Here is our target, a redoxin domain-containing protein from Chitinophaga: MRKNLFIIYVLLLQVCACSNNAENKKALMSYLNDYKDVVGHRINTGDSLTLYYTPNGVHRYEGTYKIVSFINTSCGTCIRKMDEWNKFLSEKNLDVNQIIFVAQGKPDTYFREFVDSTKPAFYIYLDTSGYYLLNRHLDRYVQGTFLLDENENVVMIGDPVGNETIYSFYNTIIHDQVKSE

And here is our starting point, a helical minibinder of 93 residues: SEAAAEAAIDGAVEFARTESREAAEAFFDGLLDFLNADEPLDAVLRARRRMLRRVRRGVGDRPEEERRRRVSRIGQLFLPALLLVEEDRRRRQ

This is the structural model for those sequences.
């Protein structure tokens, strides 16, 4: 499966040769070009999406940040992503208001059974209209995980599950220990 | 070092204000030089916070939506840069 994280990973591998700063600069320019239409843009979870699942006994913090993660309902790797997030949330704290999965496609029996049996600790919405998939400026969201501020603007891109550096960045942003002057 | 951090911050402010390719390259040079100094993660996060404060002030004359976009753009570039430097360090070991 090819993802924007795969592109970042491939770029990291390509800097192994000789000149590290020149290659790293090229990789950053490529990254900037790939994400120029996402950073700072609003991800709206309102009328464009259909609520599929609400977590029971949600213990969400009073914080203003949200996390949105995009998945496809018809692939096993997407089920694995949700399972990994459930394990992560049982072990790690993220002081966010909501954690939201946006599922592309129509839920099949396997997807429904997984959700019913595991009772995820996050919301699940369906993008049945294809709002994100069919919008040229939003299609990059179909593979990503995003940290959103109180106005749902993207302030961070990356999946904190399985990456302590990304998790640490998420926590720093969420707790913003030095407020705007 | 503080000098490397200040150079990266100056580049970030210029890139946030102009969005030019030249300013982006200068910012990336400064950022990568700072990160290549093998600073501890808490120092990196402090430099990021200071950089974002400076960028916010530097674009304060713009509409709010554009200010948020430009500030977010700077903040988002730290993680790819850090991951590139970390991978490069791993290969050198």
């Amino acid at each position: 499966m090819r993802k924007n994280l795969f592109i970042i990973y491939v770029l990291l591998l390509q800097v192994c040769a000789c000149s590290n700063n020149a290659e790293n600069k090229k990789a950053l320019m490529s990254y900037l070009n790939d994400y120029k239409d996402v950073v700072g843009h609003r991800i709206n979870t309102g009328d464009s999406l259909t609520l599929y699942y609400t977590p029971n006994g949600v213990h969400r913090y009073e914080g203003t940040y949200k996390i949105v993660s995009f998945i496809n309902t018809s692939c096993g790797t997407c089920i694995r992503k949700m399972d990994e997030w459930n394990k992560f949330l049982s072990e790690k704290n993220l002081d966010v208001n909501q954690i939201i999965f946006v599922a592309q496609g129509k839920p099949d029996t396997y997807f429904r059974e997984f959700v019913d049996s595991t009772k995820p600790a996050f919301y699940i919405y369906l993008d049945t209209s294809g709002y994100y998939l069919l919008n040229r400026h939003l299609d990059r969201y179909v593979q990503g995980t995003f940290l959103l501020d109180e106005n749902e603007n993207v302030v961070m891109i990356g999946d904190p599950v399985g990456n302590e550096t990304i998790y640490s960045f998420y926590n720093t942003i969420i707790h913003d220990q030095v407020k705007s002057e | 070092s503080e000098a490397a951090a200040e150079a990266a911050i100056d580049g970030a402010v210029e890139f946030a204000r102009t969005e030019s390719r030249e300013a982006a390259e200068a910012f990336f040079d400064g950022l990568l030089d700072f990160l290549n100094a093998d600073e501890p993660l808490d120092a990196v996060l402090r430099a990021r916070r200071r950089m974002l404060r400076r960028v916010r002030r530097g674009v304060g004359d713009r509409p709010e939506e554009e200010r948020r976009r430009r500030v977010s753009r700077i903040g988002q570039l730290f993680l790819p840069a850090l991951l590139l430097v970390e991978e490069d360090r791993r290969r050198r070991q």

The site is largely helical. On one side, the target presents K25, L28, M29, Y31 and L32. On the other, it offers I166, F169, T172 and I173, with a strand carrying M156 and I157 nearby. The binder's second helix meets the first patch, its third meets the second, and its fourth spans both.

Every structure and binding effect we will discuss is computed, and would need confirming by experiment. We compare each design with the best so far, which I'll call the parent sequence.

## Design 1: L84->Y

Here is the binder carrying L84->Y, which is predicted to underperform the parent sequence by a wide margin. The leucine, on helix 4, nestles against the target's L12, N24, A27 and L28. With tyrosine, the complex cannot be placed reliably, so we have no new contacts to inspect. A bulky, polar-tipped ring may simply not fit here. We keep leucine.

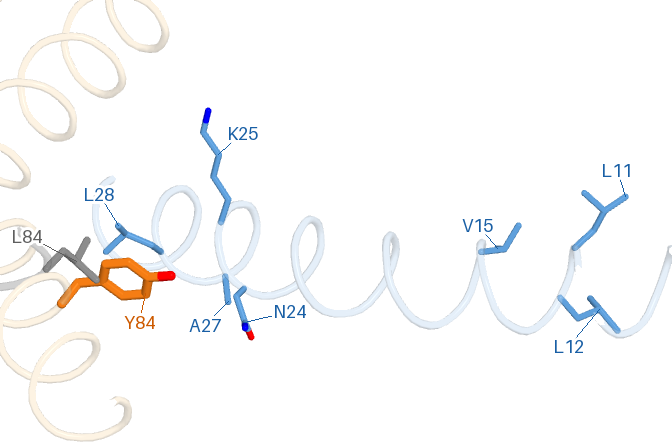
L84->Y near the target's L12, N24, A27 and L28, with the old side chain gray, the new one orange and target residues blue. In every panel, a dashed line is a polar contact in that particular model; the text counts only contacts that most of the models share.

## Design 2: R48->F

Next comes R48->F, a large predicted improvement on the parent sequence. The arginine on helix 3 rests against the target's I173, while phenylalanine also reaches F169 and T172. An aromatic ring probably suits this mostly hydrophobic patch better than a flexible, charged chain. Elsewhere, the binder's R68 gains a salt bridge to the target's E150. We carry F48 forward.

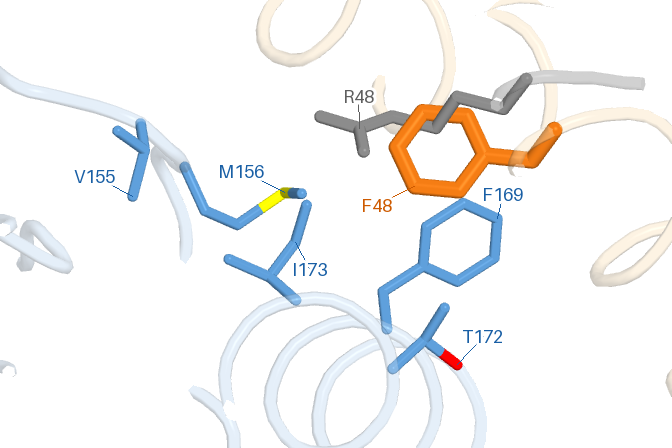
R48->F beside the target's F169, T172 and I173.

## Design 3: R56->S/R73->Q

For R56->S/R73->Q, the computed call is neutral. On helix 3, R56 lies against the target's V178 and K179 and hydrogen-bonds to the V178 backbone. On helix 4, R73 leans on the target's V39. Both replacements only graze the target, while the binder's R53 gains a salt bridge to the target's D176. Either the lost contacts matter little or the new one compensates. The parent sequence stays.

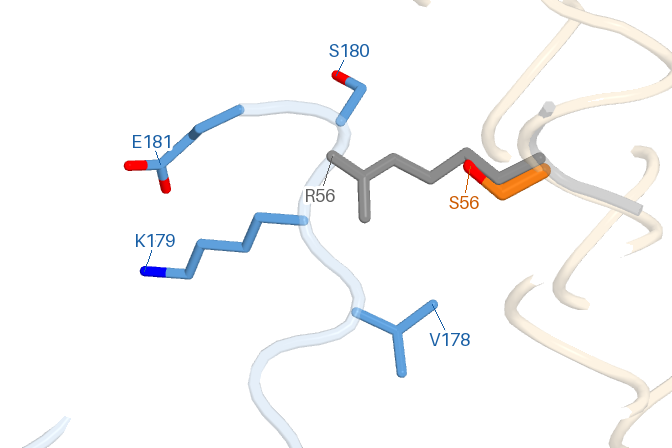
R56->S near the target's V178 and K179.

## Design 4: S72->P

With S72->P, we predict essentially no change in affinity. Serine, on helix 4, only brushes the target's V154 and V155, whereas proline settles against V155. However, the binder's R68 loses its salt bridge, and its L83 loses the target's I166. Gains and losses may cancel, and we keep serine.

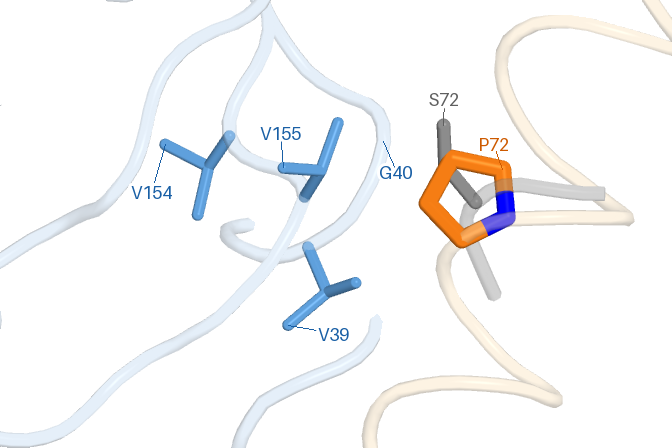
S72->P beside the target's V154 and V155.

## Design 5: F28->L/V59->L

Introducing F28->L/V59->L raises the predicted affinity. On helix 2, phenylalanine contacts the target's L28, M29 and L32. Leucine keeps the hydrophobic character but trades L32 for K25. Position 59, on helix 3, has no lasting contact with the target before or after. The binder's R53 also picks up the salt bridge to the target's D176. We cannot assign the gain to either substitution, and both go forward.

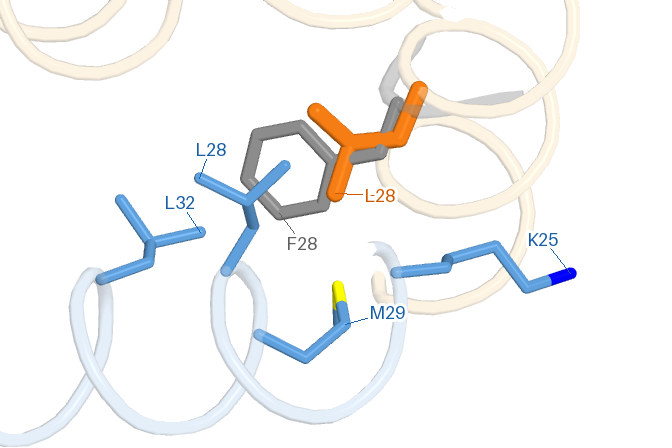
F28->L among the target's K25, L28, M29 and L32.

## Design 6: R56->S

Now take the binder with R56->S alone, which matches the parent sequence in predicted binding. Arginine lies along the target's V178 and K179, here hydrogen-bonding to the K179 backbone. Serine holds none of this, which suggests that these contacts near the target's C-terminus contribute little. The parent sequence is unchanged.

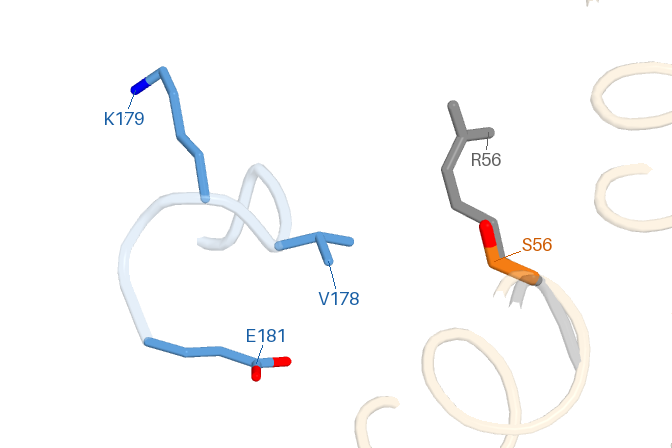
R56->S near the target's V178, K179 and E181.

## Design 7: P80->D

P80->D is a predicted improvement on the parent sequence. Proline, within helix 4, touches the target's L28 and Y31. Aspartate gives up L28, keeps Y31 and adds a hydrogen bond to Y35. The binder's Q76 and E86 also gain contacts with the target's Y35 and T165, respectively.

A carboxylate is a natural partner for a tyrosine hydroxyl, and replacing proline restores a backbone amide hydrogen to the helix. Either could explain the gain. D80 goes forward.

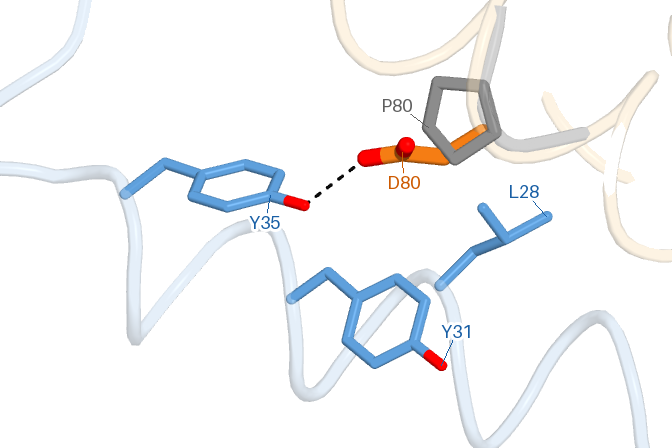
P80->D beside the target's L28, Y31 and Y35.

## Design 8: A24->R

When we evaluate A24->R, the prediction is neutral. Alanine on helix 2 already touches the target's M29, and the much longer arginine finds no additional partner. The binder's E25 gains a salt bridge to the target's K25, but its F15, R21 and R73 lose contacts. Alanine seems sufficient, and it stays.

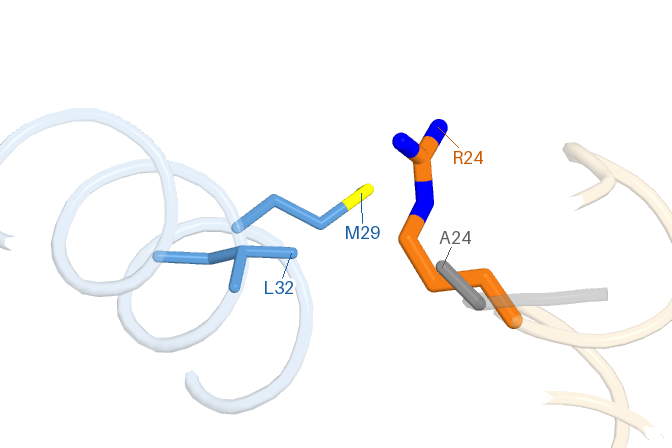
A24->R near the target's M29 and L32.

## Design 9: R49->A

For R49->A, the expected affinity is about the same. This helix 3 arginine lies against the target's T172 and forms a salt bridge with D176, while alanine hardly reaches either. Salt bridges often give little net benefit because both charges must shed water, and that may apply here. We retain the parent sequence.

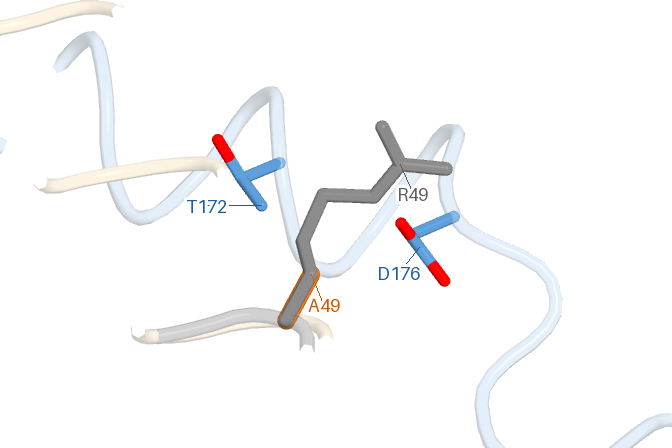
R49->A beside the target's T172 and D176.

## Design 10: E25->N/L79->W

Introducing E25->N/L79->W lowers the predicted affinity. On helix 2, glutamate rests on the target's K25 and M29, whereas asparagine just hydrogen-bonds to K25. On helix 4, leucine sits among the target's M156, I166 and F169, and tryptophan extends further, to G158, D159 and Y170.

Notice that the binder's L83 and E86 both lose the target's T165. The large ring may be displacing helix 4, although losing the glutamate opposite a lysine could also be responsible. Neither substitution is kept.

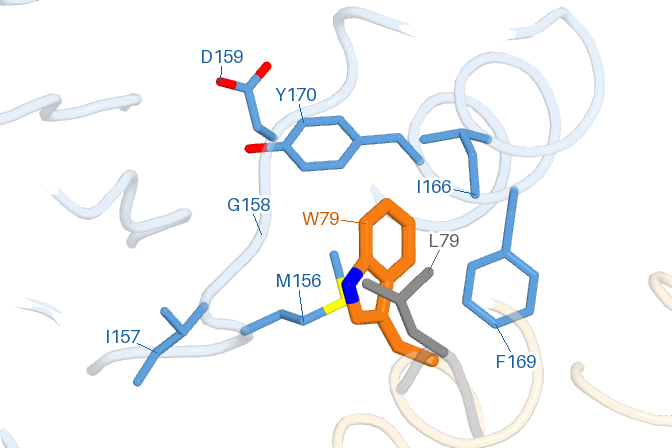
L79->W among the target's M156, G158, D159, I166, F169 and Y170.

## Design 11: L32->Q/L45->Y

This binder, carrying L32->Q/L45->Y, is modelled to bind about as well as the parent sequence. On helix 2, glutamine exchanges leucine's packing against the target's N24, K25 and L28 for a hydrogen bond to the N21 backbone. On helix 3, tyrosine preserves contact with the target's S168 and F169 and adds a hydrogen bond to S168. Both could be harmless, or one could offset the other. The leucines stay.

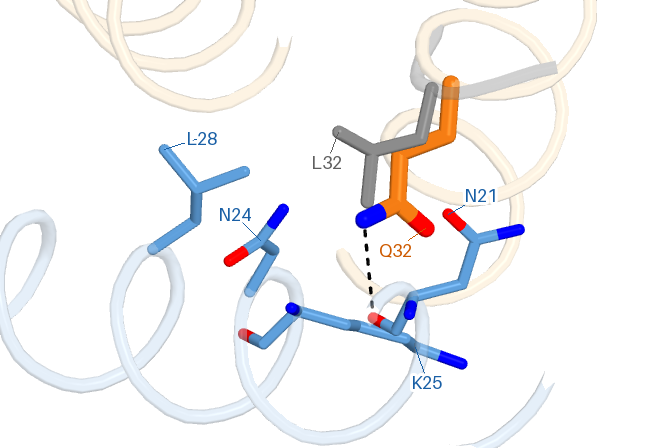
L32->Q near the target's N21, N24, K25 and L28.

## Design 12: N36->S

N36->S brings no appreciable predicted change from the parent sequence. Asparagine on helix 2 hydrogen-bonds to the target's N21, and so does serine. Either small polar side chain appears able to do the job, and we stay with asparagine.

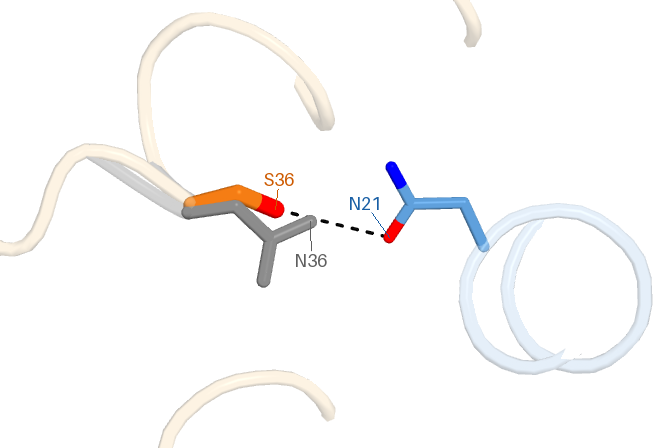
N36->S beside the target's N21.

## Design 13: L45->I

The computed verdict on L45->I is neutral. Isoleucine keeps leucine's contacts with the target's S168 and F169 and adds T172. Together with the earlier tyrosine, this suggests that the position accepts several shapes that can cover F169. Leucine remains.

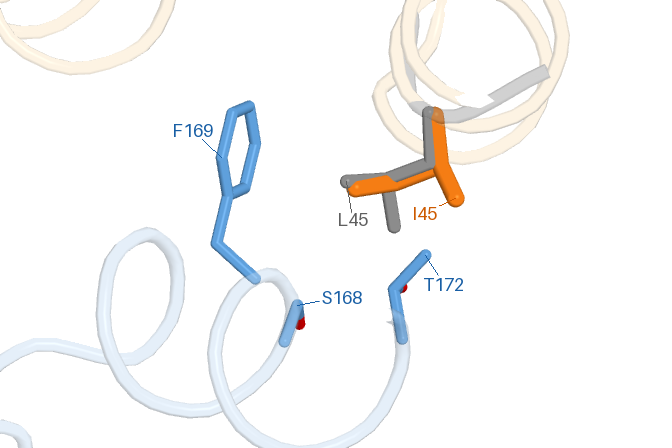
L45->I beside the target's S168, F169 and T172.

## Design 14: L82->K

For L82->K, we predict little change in affinity. Leucine on helix 4 touches the target's T165 and F169, and lysine retains only F169. Its hydrocarbon stem may stand in for leucine while the charge points toward water. We keep the parent sequence.

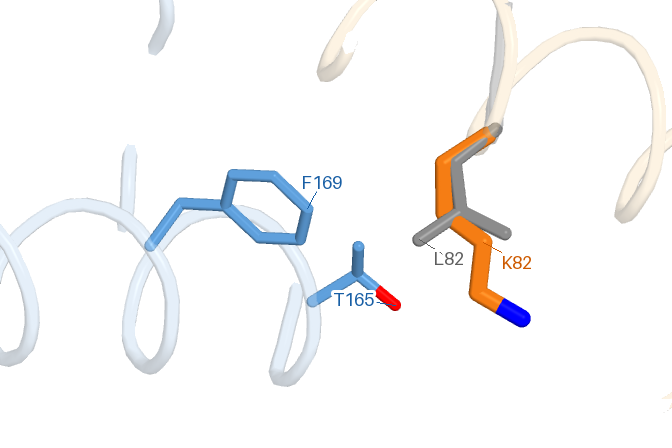
L82->K near the target's T165 and F169.

## Design 15: L28->F

Introducing L28->F leaves the predicted affinity about where it is. The restored phenylalanine again contacts the target's L28, M29 and L32, giving up K25. So leucine seems unnecessary for the gain in design 5, at least with D80 present. That hints at a role for V59->L, but we never see it alone, and the contacts don't explain how it would help. The parent sequence stands.

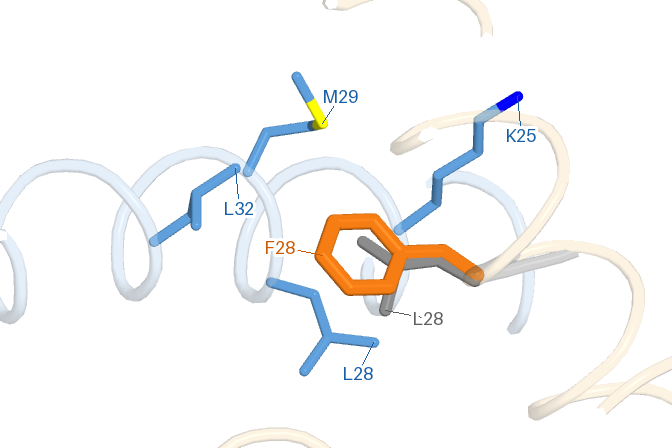
L28->F among the target's K25, L28, M29 and L32.

## What this target wants

The best binder overall is design 7, which carries F28->L/R48->F/V59->L/P80->D. It is predicted to bind far better than our starting point, with a confidently modelled interface.

Here is its sequence: SEAAAEAAIDGAVEFARTESREAAEAFLDGLLDFLNADEPLDAVLRAFRRMLRRVRRGLGDRPEEERRRRVSRIGQLFLDALLLVEEDRRRRQ

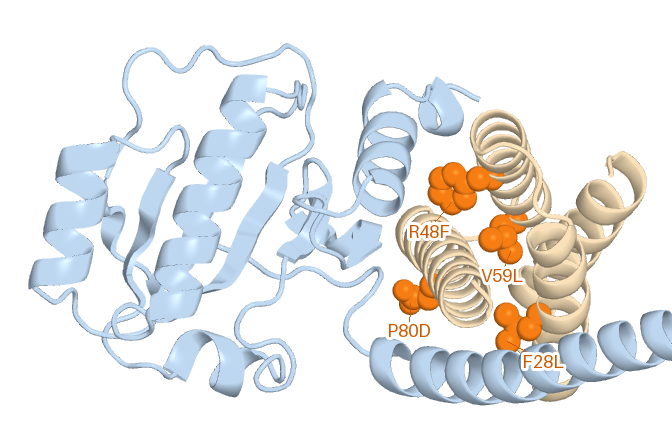
The whole final complex, with the target pale blue, the binder pale orange and side chains that differ from the start as orange spheres.

The predictions favor two features most clearly: phenylalanine at binder position 48, against the target's F169, T172 and I173, and aspartate at 80, hydrogen-bonded to the target's Y35. Around these, they favor keeping leucines at binder positions 79 and 84, with leucine or phenylalanine at 28. The binder's Q76 holds the target's I157 backbone in both the starting and final models, though we never vary it.

There appears to be latitude at binder positions 24, 36, 45, 49, 56, 72 and 82, where gaining or losing a contact makes little predicted difference. The things to avoid are tyrosine at 84 and the pairing of asparagine at 25 with tryptophan at 79. Overall, the models favor hydrophobic side chains sized to their patches, together with a well-placed polar partner for the target's Y35.